Tuning a nanobody against a peptidyl-prolyl isomerase

The target is a peptidyl-prolyl cis-trans isomerase from unclassified Candidatus Saccharibacteria.

Target sequence: MPEFTPVGDVSELQATDKTVGDGQTAAENSNVIVQYIGALASNGIIFDTSLDTDQPAAFNLNEVIPGFRQGIIGMKVGGTRQILIPSDLGYGEQGTTGIPPNSDLVFTVSLLNVSN

Starting nanobody, numbered sequentially: QVQLVESGGGLVQAGGSLRLSCAASGIVSHHYIIGWYRQAPGKERELVAGISIRTGYTYYADSVKGRFTISRDNAKNTVYLQMNSLKPEDTAVYYCAANFVIRTPTEYWGQGTQVTVSS

Folding the sequences together gives this model.
């Protein structure tokens, strides 16, 4: 994962703006259009990304994992943010298909559009 | 509608091999991880292996590393699990599952295929 150094335990959500946008602000119930890279925080291995499709991804923030929702709320369109997600705000102790139990996650998200 | 159809299960002697297939249909996104769970009688379902359709990222449980290989054929929308050096403890129902990453609730499941490894 570019510009990311793997970390040990992530105990709480951490969001770091690489660029602060000047457009519309994402809120709890927003529909967002983003570009993203998602990786395991412990080793930086990318499990998903939108960057190679030339097609941004759309999400309803009510229908995503809690850490992704919480990390995007407050972003402004045009911004880029790195979000460290503790496993209890991701896929938890159970994990999911392809994501091991107790995985902390890291996302880099660029916010392209917000609508309500 | 998303559908996952498993095939390739059966009875095999210890040390033998099987290849499971999971054919996926009704998927309009390339952003998913597809893989295999297994459940033995009286045990919880456990993740065995997964592969990202988009990135080729793979995951293997420690109990199968070096023996099982997951692969994809994106042209056929099919994922394969090559299971070598099979042991009686690999006996389980194997379920194909798909995870649409980030989105909830997004996991889709196949019907399962029985794998029985005799000693």

All structures and mutation effects here are computer predictions, not measurements.

Problem: Binder H30, in CDR1, has no steady target contact. Weaker or stronger: the binder with H30->P?

Solution: Much stronger, by prediction, so this variant becomes the parent sequence. P30 makes no steady contact either. Proline restricts the backbone and may help shape the loop.

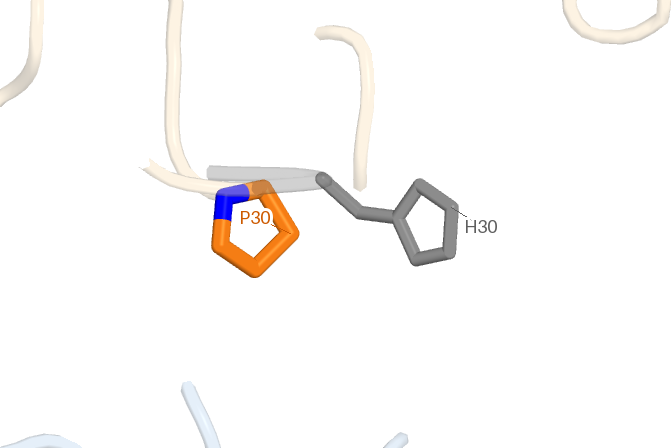
H30->P, with no target residue nearby; close-ups show old side chains in gray, new ones in orange and target residues in blue. Dashes in these pictures mark polar contacts in a single prediction; the text goes by what most predictions agree on, which may be fewer bonds.

Problem: Binder I33 (CDR1) rests against target F47, T97 and I99, and V101 (CDR3) against target F47 and D48. Will the target be bound less tightly after I33->L/V101->L?

Solution: Yes, far less tightly in the prediction, so the parent stays. L33 trades target F47 for G98, and L101 takes over binder I102's backbone hydrogen bond to target Y91. The larger residue may displace CDR3, though neither mutation is isolated.

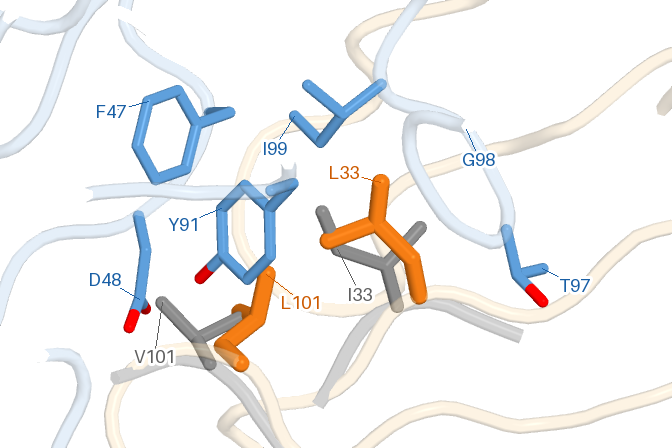
I33->L/V101->L beside target F47, D48, Y91 and T97 to I99.

Problem: Binder Y57 (CDR2) lies against target I45, I46, F47 and G98, and hydrogen-bonds to the G98 backbone. Y57->H would impair recognition of the target. True?

Solution: True, predicted recognition suffers, and tyrosine stays. H57 holds no steady contact, probably because it is too short and polar to span this hydrophobic patch.

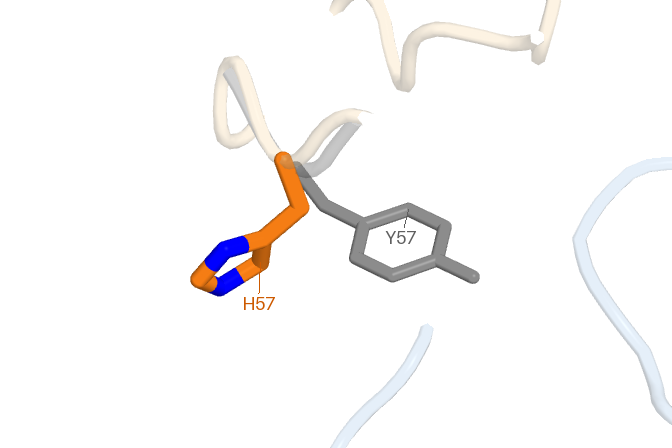
Y57->H, with the old binder overlaid on the new pose and no target residue nearby.

Problem: Binder Y57 covers that patch, while T106 (CDR3) touches target Y91. If I introduce Y57->D/T106->W, does binding go down?

Solution: Yes, predicted binding drops sharply, and both are discarded. The binder shifts, D57 only grazes target T97 and G98, and W106 finds no steady partner. Losing the tyrosine ring again is a plausible cause, though tryptophan may contribute.

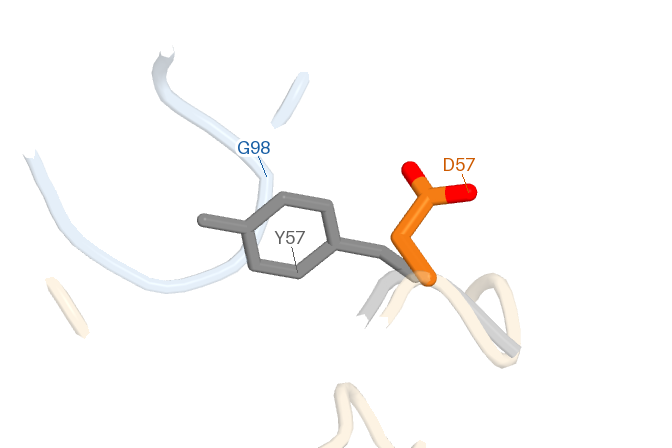
Y57->D near target G98, with the old binder overlaid on the new pose.

Problem: Binder I33 touches target F47, T97 and I99, and R54 (CDR2) touches target T53. Weaker or stronger: the binder with I33->L/R54->K?

Solution: Stronger in the model, giving a new parent sequence. L33 contacts target F47, G98 and I99, and K54 forms a salt bridge with target D52. Either could help. Since L33 is acceptable here, V101->L becomes the likelier cause of the earlier loss.

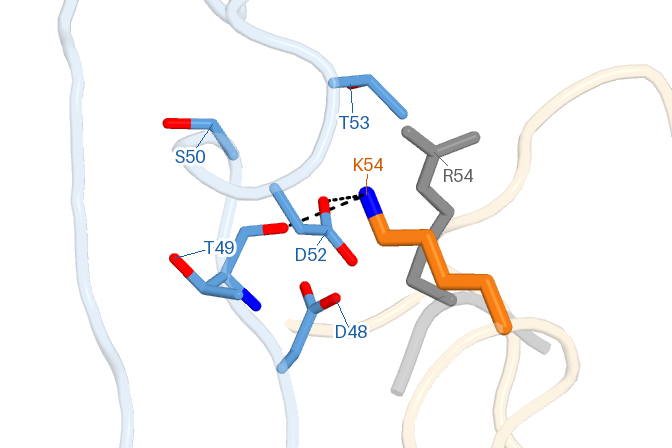
R54->K beside target D48, T49, S50, D52 and T53.

Problem: Binder Y59 (CDR2) leans on target P100. Will the target be bound less tightly after Y59->N?

Solution: Yes, less tightly, as modelled, so Y59 stays. N59 still reaches target P100, but a small amide probably covers proline less well than an aromatic ring.

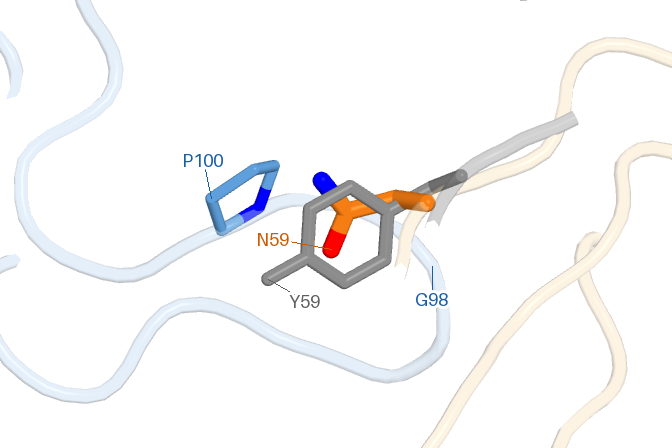
Y59->N near target G98 and P100.

Problem: In binder CDR3, A97 brushes target T97, while R103 touches target F59 and hydrogen-bonds to the target A58 backbone. A97->L/R103->I would impair recognition. True?

Solution: True, computed recognition is impaired, and neither is kept. I103 retains target F59 but loses the hydrogen bond. L97 presses on target T97, and binder Y37 loses its hold on that residue, which suggests crowding.

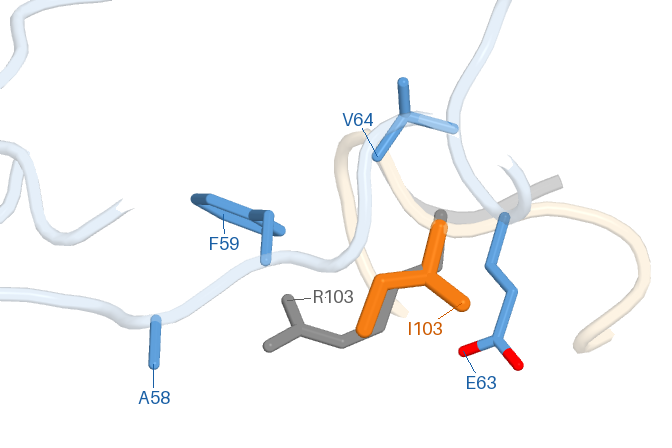
R103->I beside target A58, F59, E63 and V64.

Problem: Binder L33 contacts target F47, G98 and I99, T55 (CDR2) skims target I46, F47 and T49, and R103 holds target A58 and F59. If I introduce L33->K/T55->N/R103->G, does binding go down?

Solution: Yes, predicted binding falls steeply, and the parent stands. No reliable bound arrangement emerges, so contacts cannot explain the loss. A charge against the hydrophobic surface at position 33 is one suspect.

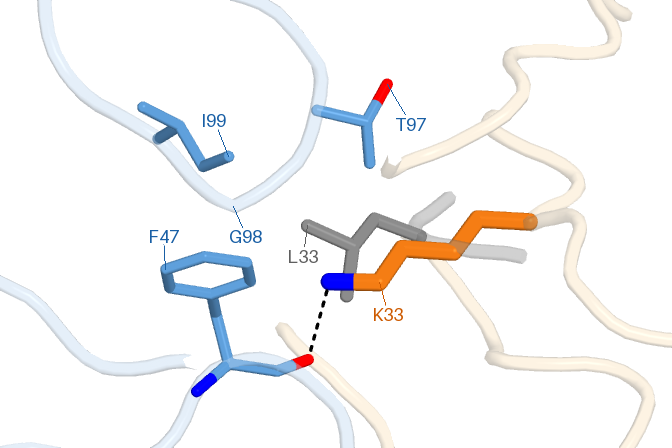
L33->K with target F47, T97, G98 and I99.

Problem: Binder I102 (CDR3) fills a pocket of target Y36, F59, V64, F68 and F107, its backbone hydrogen-bonding to target I65 and Y91. Binder T104 bonds to target E63 and touches V64, and Y57 covers target I45 and F47. Weaker or stronger: the binder with Y57->D/I102->G/T104->S?

Solution: Far weaker, by prediction, and the variant is dropped. The binder cannot be placed with confidence. Glycine would leave the pocket empty, but Y57->D has already appeared in a poor variant, so the blame may be shared.

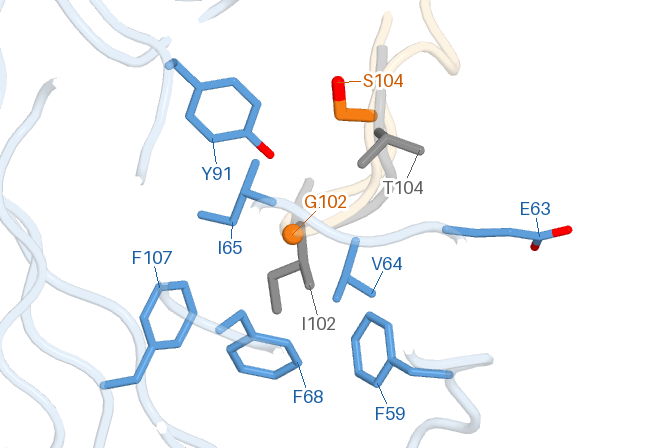
I102->G/T104->S with target F59, E63, V64, I65, F68, Y91 and F107.

Problem: Binder P105 (CDR3) has no lasting target contact. Will the target be bound less tightly after P105->G?

Solution: No, about equally tightly in the prediction, and the parent is retained. G105 also stays clear of the target. Binder E107 loses its hydrogen bonds to target T97, suggesting that these are dispensable.

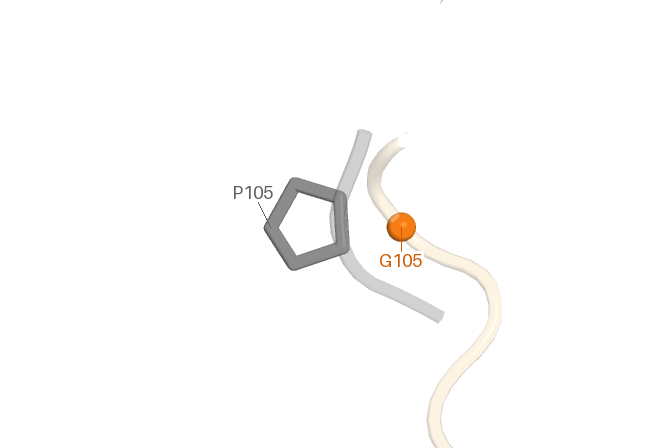
P105->G, with no target residue nearby.

Problem: Binder R103 holds target A58 and F59, while E107 (CDR3) hydrogen-bonds to target T96 and T97. R103->L/E107->D would impair recognition. True?

Solution: Not true; predicted recognition stays about level, and the parent is unchanged. D107 preserves the hydrogen bonds, and L103 touches target F59 without bonding to A58. That bond seems optional, which points toward A97->L in the earlier pair.

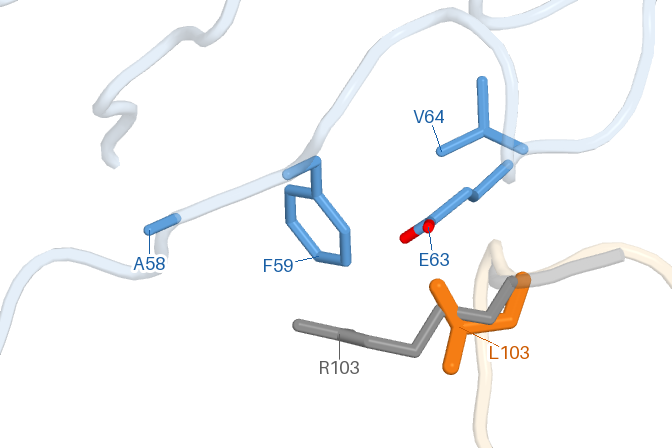
R103->L beside target A58, F59, E63 and V64.

Problem: Binder G35 (CDR1) grazes target T97, K54 pairs with target D52, and E107 bonds to target T96 and T97. If I introduce G35->S/K54->H/E107->H, does binding go down?

Solution: Yes, modelled binding drops heavily, and none is kept. S35 contacts target T97 and G98, H54 replaces the salt bridge with hydrogen bonds to target T49 and D52, and H107 retains only target T96. The bond to target Y91 again moves from binder residue 102 to 101, hinting at a displaced CDR3.

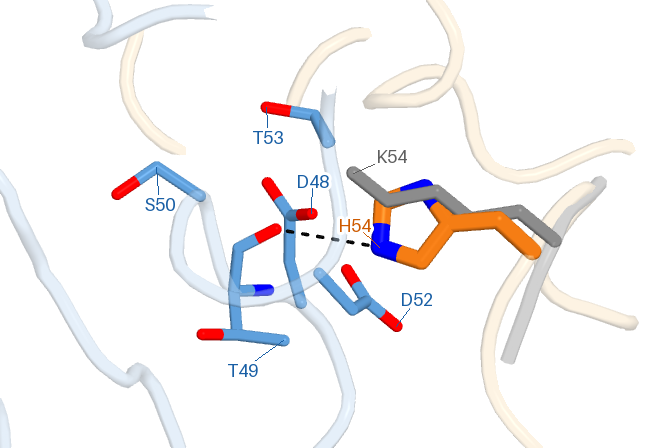
K54->H beside target D48, T49, S50, D52 and T53.

Problem: Binder I34 (CDR1) makes only glancing contact with target T97. Weaker or stronger: the binder with I34->M?

Solution: Neither, by prediction, so I34 stays. M34 is just as marginal a contact, probably because this side chain usually faces the nanobody's core.

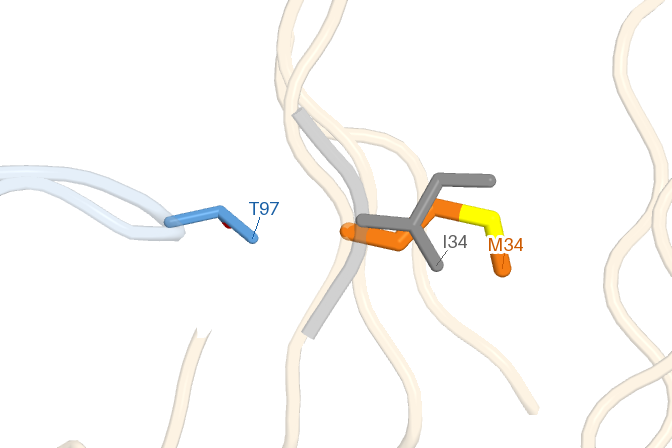
I34->M near target T97.

Problem: Binder V101 sits against target F47 and D48. Will the target be bound less tightly after V101->S?

Solution: Yes, much less tightly, as computed, so valine stays. S101 gains a hydrogen bond to target D48 but loses F47. Together with the leucine variant, this suggests a site that wants a compact hydrophobic residue.

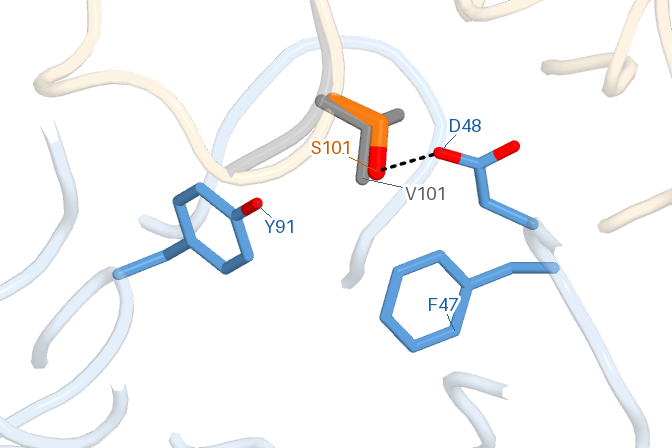
V101->S beside target F47, D48 and Y91.

Problem: Binder L33 contacts target F47, G98 and I99, S52 (CDR2) brushes target F47, and Y59 rests on target P100. L33->I/S52->G/Y59->V would impair recognition. True?

Solution: True, predicted recognition is greatly impaired, and the parent remains. I33 and G52 both miss target F47, V59 leaves target P100, and binder K54 loses its salt bridge. These losses probably add up.

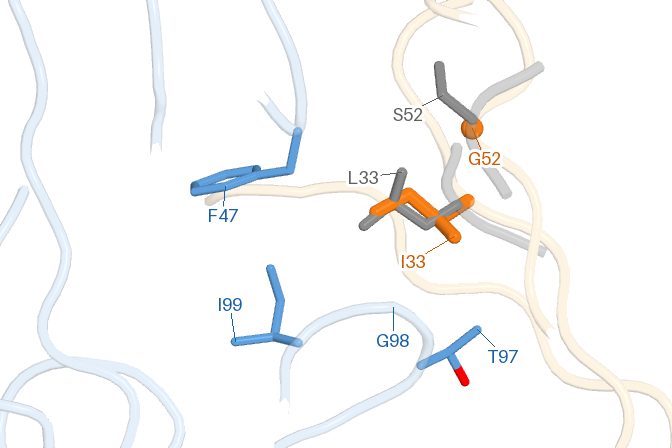
L33->I/S52->G beside target F47, T97, G98 and I99.

Problem: Binder K54 pairs with target D52, T55 skims target I46, F47 and T49, and I102 fills the pocket. If I introduce K54->L/T55->V/I102->L, does binding go down?

Solution: No, predicted binding goes up, and all three are kept. L54 lies against target D52 and T53, and V55 against target F47. L102 keeps its backbone bonds and aromatic neighbours while trading packing on target V64 for I65. Better nonpolar fit may outweigh the lost salt bridge, though no single mutation can be credited.

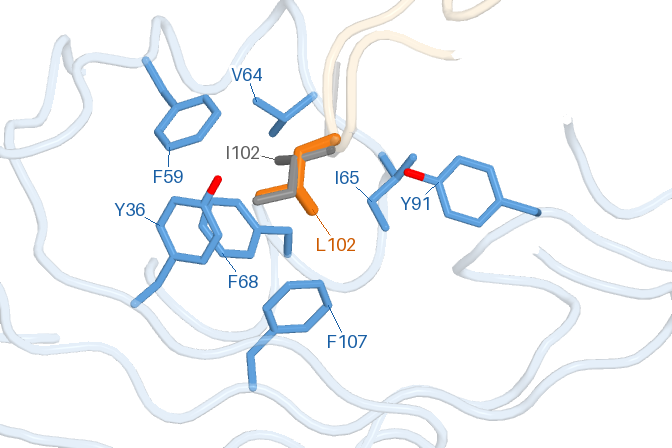
I102->L among target Y36, F59, V64, I65, F68, Y91 and F107.

The best design carries H30->P/I33->L/R54->L/T55->V/I102->L and is predicted to bind far better than the start.

Its sequence: QVQLVESGGGLVQAGGSLRLSCAASGIVSPHYLIGWYRQAPGKERELVAGISILVGYTYYADSVKGRFTISRDNAKNTVYLQMNSLKPEDTAVYYCAANFVLRTPTEYWGQGTQVTVSS

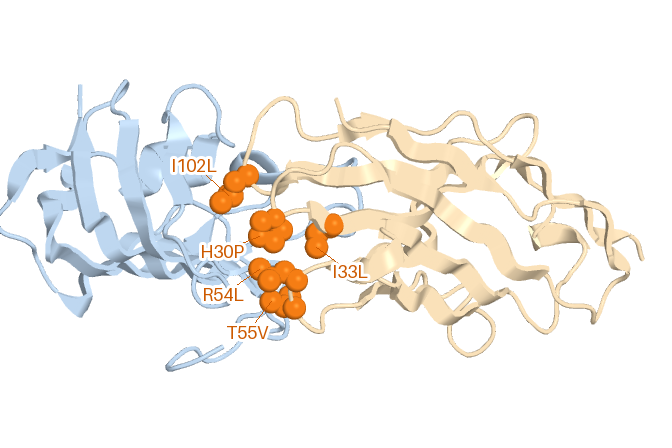
The final complex, with the target pale blue, the binder pale orange and the mutated side chains as orange spheres.

For this target, the predictions favor a branched hydrophobic residue at binder position 102, filling the aromatic pocket while its backbone bonds to target I65 and Y91. Around target F47, they favor binder Y57, a compact V101 and nonpolar residues at 33 and 55. They also favor tyrosine at binder 59 against target P100, and proline at binder 30 despite its lack of contact. Binder 54 needs no charge, and positions 34, 103 and 105 allow some latitude.

The predictions argue against smaller polar replacements at binder 57, 59 and 101. Less certainly, because these mutations come in groups, they disfavor emptying the pocket, placing a charge at binder 33, or adding bulk at binder 35, 97 or 101.